Mutating a nanobody against a DUF3227 domain-containing protein

The target is a DUF3227 domain-containing protein from Candidatus Bathyarchaeota archaeon: MSRTQSFSQVLLECVDEGLSVLGNEPRQAVYQYLSTIHSLDREQIPDKVDEFAAGLKKALGGASRVIERLILKKLFQRIGSTFRETPDSEFTDYVSEAKRRFEITSTKHSDPLEGLRSKKGQVPS

The starting nanobody, numbered sequentially along its chain: QVQLQESGGGLVQPGGSLRLSCAASGSPLSTYINGWYRQPPGKQREWVATIASPEFILYADSVKGRFAISRDNAKNTVYLQMNDLKPEDTAVYYCNALSADGSSWGQGTQVTVSS

In silico complex, binder last:
Amino acid sequence: MSRTQSFSQVLLECVDEGLSVLGNEPRQAVYQYLSTIHSLDREQIPDKVDEFAAGLKKALGGASRVIERLILKKLFQRIGSTFRETPDSEFTDYVSEAKRRFEITSTKHSDPLEGLRSKKGQVPS
Amino acid sequence: QVQLQESGGGLVQPGGSLRLSCAASGSPLSTYINGWYRQPPGKQREWVATIASPEFILYADSVKGRFAISRDNAKNTVYLQMNDLKPEDTAVYYCNALSADGSSWGQGTQVTVSS
């Protein structure tokens, strides 16, 4: 009950917000480019994240990483986390991790056994 | 941190041309999305042009066909070539460099188009 948005809806909002830093017209131009050149409509992005990342790279070149990082910062914030870059990770890896965390959080509103993985009597470090 | 300095503004007659330059220091412009914006007298700042790559260059409808944005990575400079200038192009023109941490702005250069 506490969360009615799907991960797909959250991701799409974050893509909108990340692209909006370019301005409204440039954002629409990116969406139009993806739709016309890559047959990727905005609504398909959550199911085709690898195609989105590839299309952004072709549209924006090396600057696509600016947009990707902005999207990821917003995405991790929306799921109650902080975006941290790790070596050799790609946009699709981060989106997959965000989805994993989102789904765990969405199912954990009442779990009296949550503390079992932190056992009593763990050897202190 | 990138620092931006615009130049090339001035007074020009309608139909004339100007070339604005935006020299960057501190970081390579190629790692940013670059844009030109303008603030007409008494109005809010409005978008003019964006360059993200040689293959992704966008213009506001009001300047399309008359203005050309370009970037010279060796000189770390973004340009705005403005042709067929009109009185409504009168504004302070600002260069912008966008990263994931936010935008850097220059101080602006005045363009005045008057008969």

All structures and binding outcomes here come from computation rather than experiment.

Q: Does S99R make the nanobody bind the target better?

A: No, it is predicted to bind far worse. Binder S99 in CDR3 only grazes target V66 and L70, and with arginine no reliable complex emerges. The long, positive side chain may be hard to accommodate here.

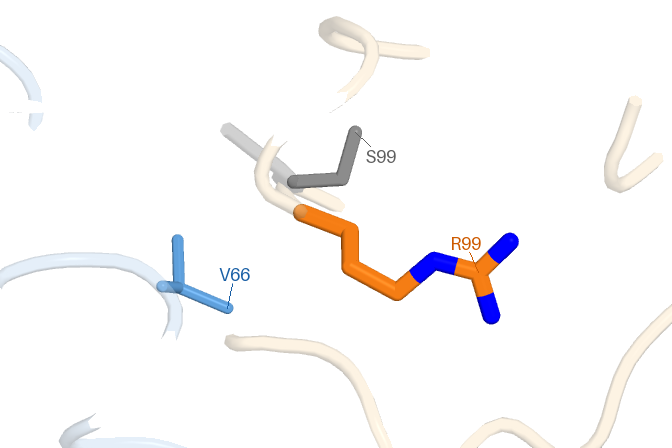
S99R is laid onto the earlier design's pose near target V66, with the old side chain gray, the new one orange and the target's residues blue. Each close-up shows one of several predicted models, with close polar atoms joined by dashes; a bond that most other predictions lack is treated as absent in the text.

Q: Does I33L push affinity up or down?

A: Down, by prediction. Binder I33 in CDR1 rests against target L22, A63, V66 and I67. Leucine reaches the same residues, so the contacts do not explain the drop, though this nonpolar patch may prefer isoleucine's branching near the backbone.

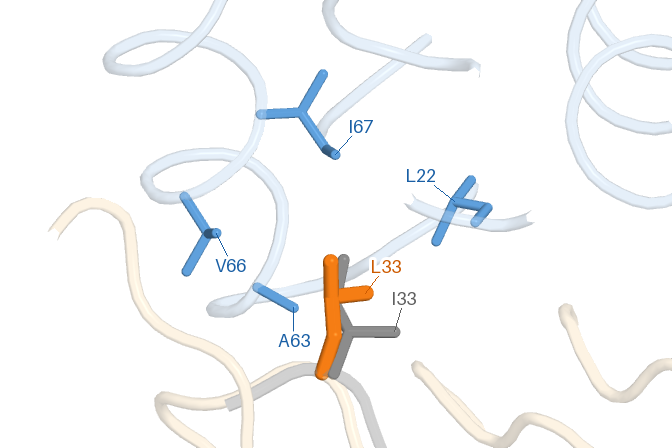
I33L is shown with target L22, A63, V66 and I67.

Q: In brief, what is the binding consequence of F56V?

A: A steep predicted decline. The ring of binder F56 in CDR2 lies against target A29, V30, Y33, A59 and L60, while the valine variant cannot be placed with confidence. Valine is probably too small to span that hydrophobic surface.

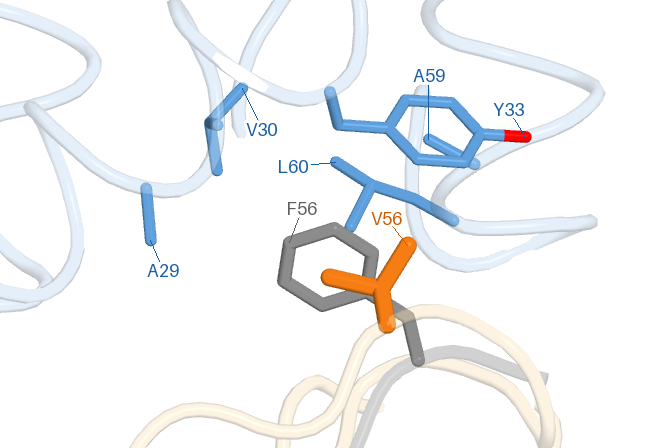
F56V is shown with target A29, V30, Y33, A59 and L60.

Q: Would I33H be a gain or a loss for binding?

A: A large predicted loss. Isoleucine's fit against target L22, A63, V66 and I67 gives way to an uncertain binding arrangement. A flat, polar ring likely suits these aliphatic side chains poorly.

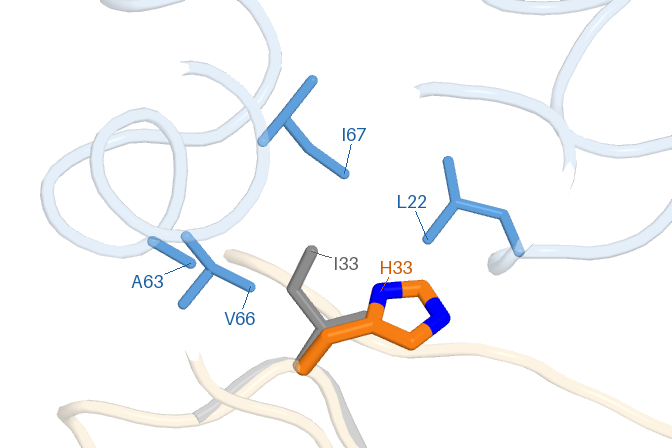
I33H is laid onto the earlier design's pose beside target L22, A63, V66 and I67.

Q: What impact does L58F have on binding strength?

A: Predicted strength increases, and this variant replaces the starting design as the incumbent. Both side chains at this CDR2 position contact target P26 and A29. The partners are unchanged, but the broader ring may cover them better in this design.

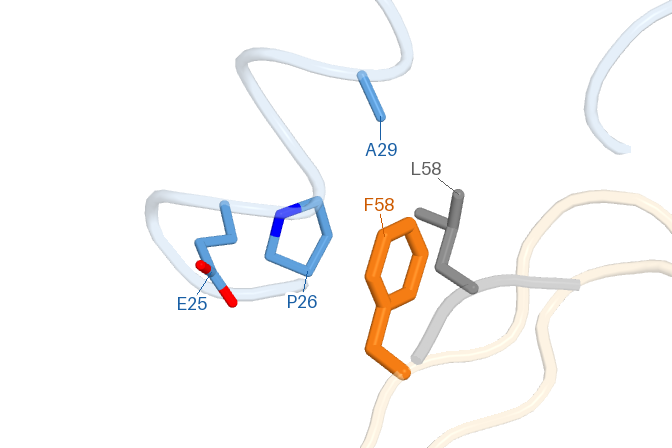
L58F is shown with target E25, P26 and A29.

Q: Does adding A52L improve binding?

A: Yes, predicted binding goes up, and the incumbent now carries A52L and L58F. Binder A52 in CDR2 hardly reaches target L60 and A63, whereas leucine settles against L22 and L60, probably filling spare hydrophobic space. Binder F58 also gains target E25, while binder I33 and L98 lose target I67 and V21, respectively.

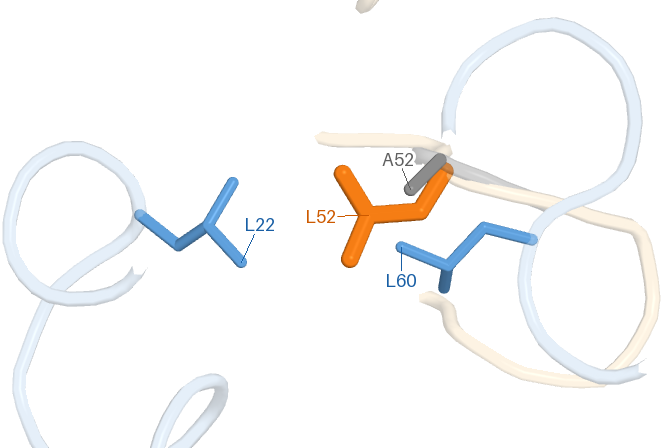
A52L is shown with target L22 and L60.

Q: Which way does F58S move affinity?

A: Down, in the model. Binder F58 covers target E25, P26 and A29. Serine keeps only P26 of these and hydrogen bonds to the backbone of target L22, while binder K64 gains a salt bridge to target E25. These polar additions apparently cannot replace the lost packing.

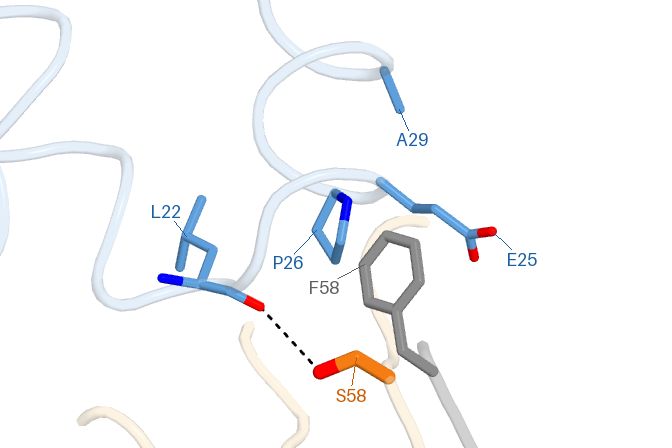
F58S is shown with target L22, E25, P26 and A29.

Q: In short, what does F56Y mean for binding?

A: A predicted decline. Tyrosine retains target A29, Y33, A59 and L60 but loses V30, suggesting that its hydroxyl keeps the ring from seating as well. The incumbent's backbone hydrogen bond between binder S30 and target A63 also disappears, although binder I33 and K64 pick up target I67 and E25.

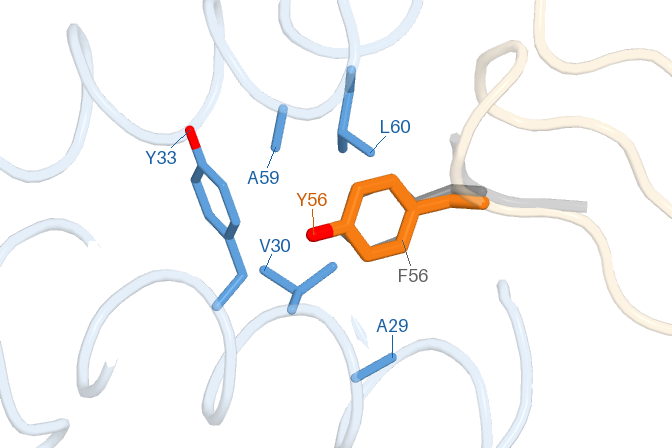
F56Y is shown with target A29, V30, Y33, A59 and L60.

Q: Is F56S a gain or a loss?

A: A heavy loss in computed binding. Serine trades all the ring's packing for a hydrogen bond to the backbone of target A59. Binder S53 loses target A59 and L60, and binder S30 loses its backbone bond. Added contacts from binder I33 and L52 seem a poor substitute for the ring.

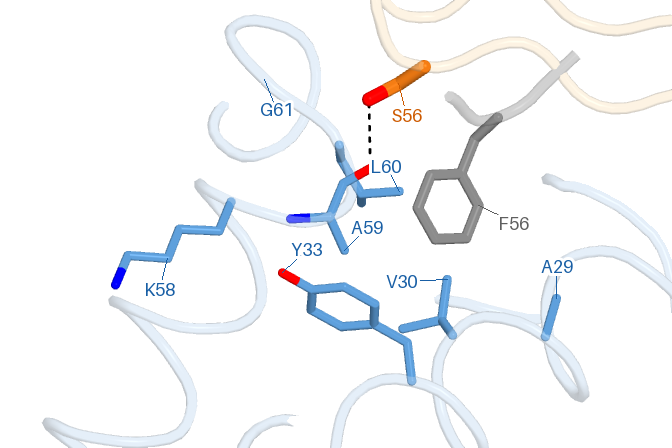
F56S is shown with target A29, V30, Y33 and K58 through G61.

Q: How does D101S affect binding strength?

A: Predicted strength is essentially unaffected, so the incumbent stays. Binder D101 in CDR3 forms a salt bridge with target K73, which serine merely brushes. The charge pair appears to add little, as is common where water competes for both partners.

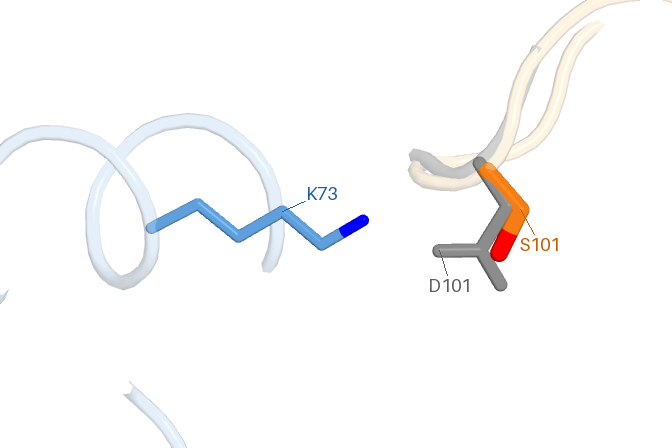
D101S is shown with target K73.

Q: Does S99D make the nanobody bind better?

A: No, predicted binding stays about the same. Aspartate, like serine, makes only glancing contact with target V66, and its negative charge finds no partner on the target.

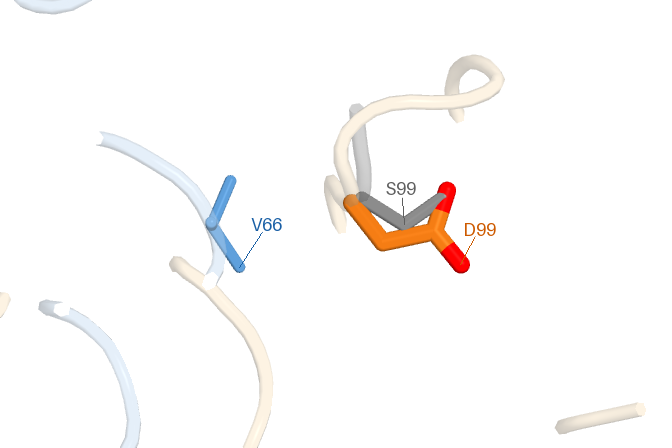
S99D is shown with target V66.

Q: Does S53M send affinity up or down?

A: Down, as computed. Binder S53 in CDR2 hydrogen bonds to the backbone of target A59 and touches L60. Methionine lies against target A59, L60 and G61 but gives up that bond, and binder F56 loses target V30 and L60. The extra bulk may unseat the neighboring ring.

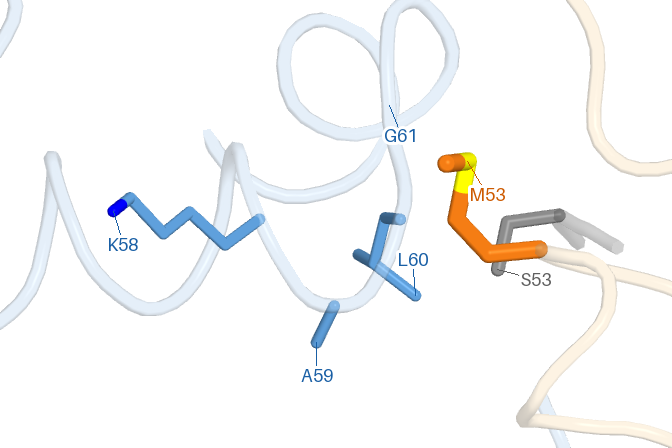
S53M is shown with target K58, A59, L60 and G61.

Q: How would you sum up the effect of I33M?

A: A sharp decline in predicted binding. In the incumbent, binder I33 contacts target L22 and V66. Methionine keeps V66 but exchanges L22 for I67, and binder S30 loses its backbone bond. A flexible, unbranched chain seems unable to reproduce isoleucine's fit, despite being hydrophobic.

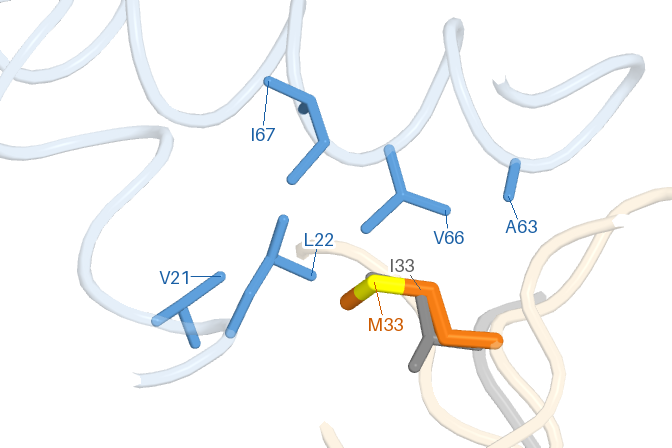
I33M is shown with target V21, L22, A63, V66 and I67.

Q: Would D101E be a gain or a loss?

A: Neither one, by prediction. Glutamate preserves the salt bridge to target K73 with a longer side chain. Binder I33 gains target I67 and binder K64 pairs with target E25, without evident benefit.

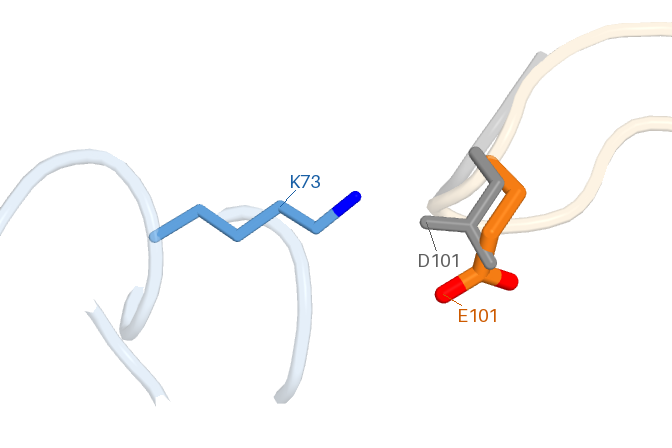
D101E is shown with target K73.

Q: What does L52V do to binding strength?

A: Modelled strength hardly changes, and leucine stays in the incumbent. Valine holds target L60 but loses L22, while binder F58 loses target E25 and binder L98 regains target V21. Firm hydrophobic contact with target L60, which alanine lacks, may be what matters here.

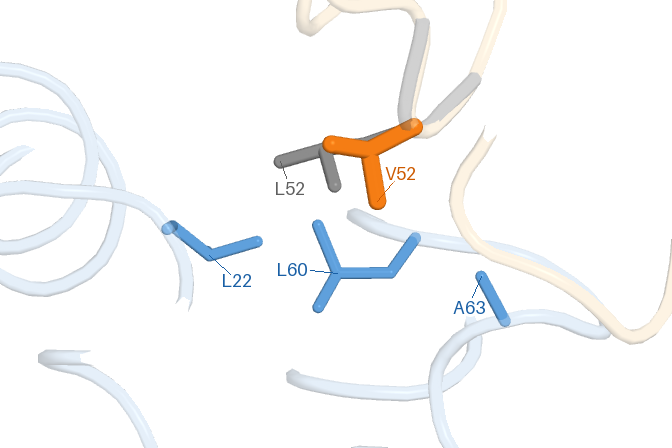
L52V is shown with target L22, L60 and A63.

Q: Does the reversion F58L improve binding?

A: No, predicted binding is about level, and F58 is retained. Leucine keeps target P26 and A29 but loses E25, while binder framework residue W47 gains target E25 and P26. That may compensate, and the ring's earlier advantage is not evident with binder L52 present.

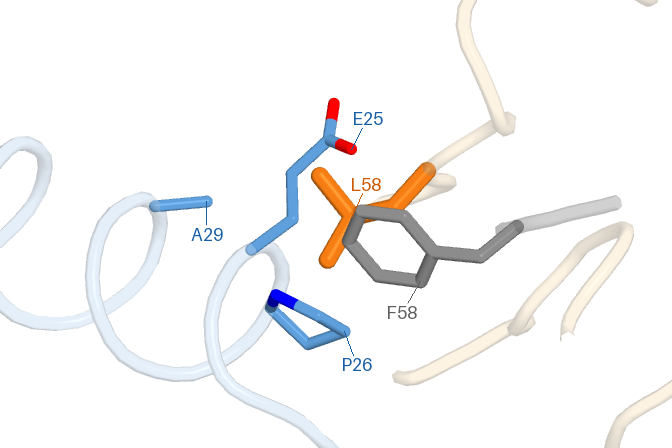
F58L is shown with target E25, P26 and A29.

Q: Does S99T raise or lower affinity?

A: Neither, the prediction suggests. Threonine skims target V66 just as serine does, so its added methyl group seems to find little to engage.

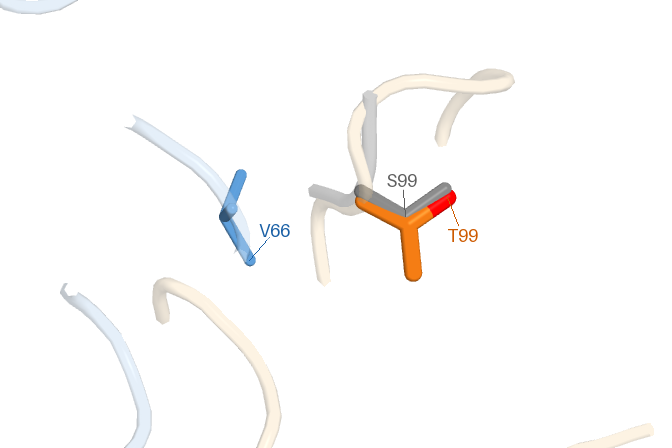
S99T is shown with target V66.

Q: Briefly, what is the binding consequence of S30Y?

A: Essentially none is predicted. Binder S30 in CDR1 hydrogen bonds to target A63, backbone to backbone, and tyrosine does the same. The side chain takes no part in that bond, which probably explains the tolerance.

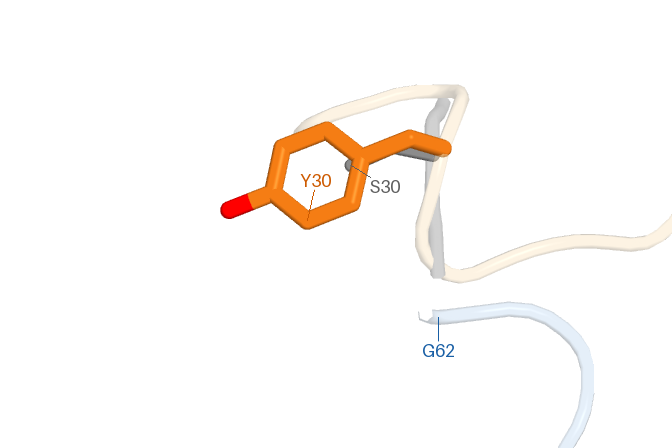
S30Y is shown with target G62.

The best design overall carries A52L and L58F and is predicted to bind far better than the start: QVQLQESGGGLVQPGGSLRLSCAASGSPLSTYINGWYRQPPGKQREWVATILSPEFIFYADSVKGRFAISRDNAKNTVYLQMNDLKPEDTAVYYCNALSADGSSWGQGTQVTVSS

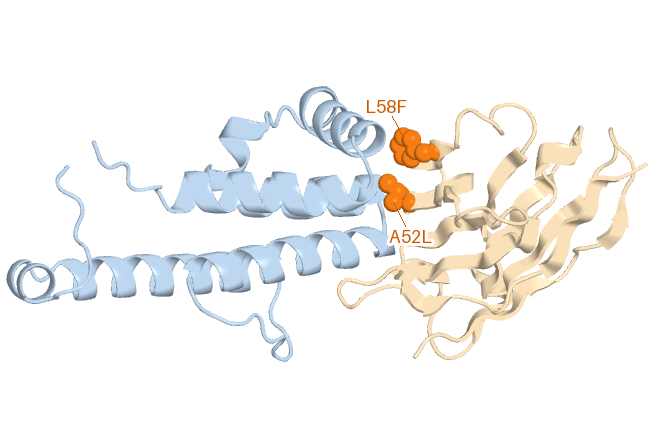
The final complex shows the target in pale blue and the binder in pale orange, with the side chains changed by A52L and L58F as orange spheres.

Q: What does this target want from a binder?

A: The predictions favor closely fitted hydrophobic side chains from CDR1 and CDR2 against the target's helices. Binder I33, against target L22 and V66, and binder F56, against target A29, V30, Y33, A59 and L60, are the most demanding. Even the conservative mutations I33L and F56Y lower predicted binding.

Around them, the predictions favor leucine or valine at binder position 52 to reach target L60, and phenylalanine or leucine at binder position 58 to cover target P26 and A29. They also favor keeping the small binder S53, with its hydrogen bond to the backbone of target A59.

Binder positions 30 and 101 tolerate the mutations tried, and position 99 accepts short side chains. The predictions argue against arginine at binder position 99, methionine at 53, and trading hydrophobic packing at 56 or 58 for a serine hydrogen bond.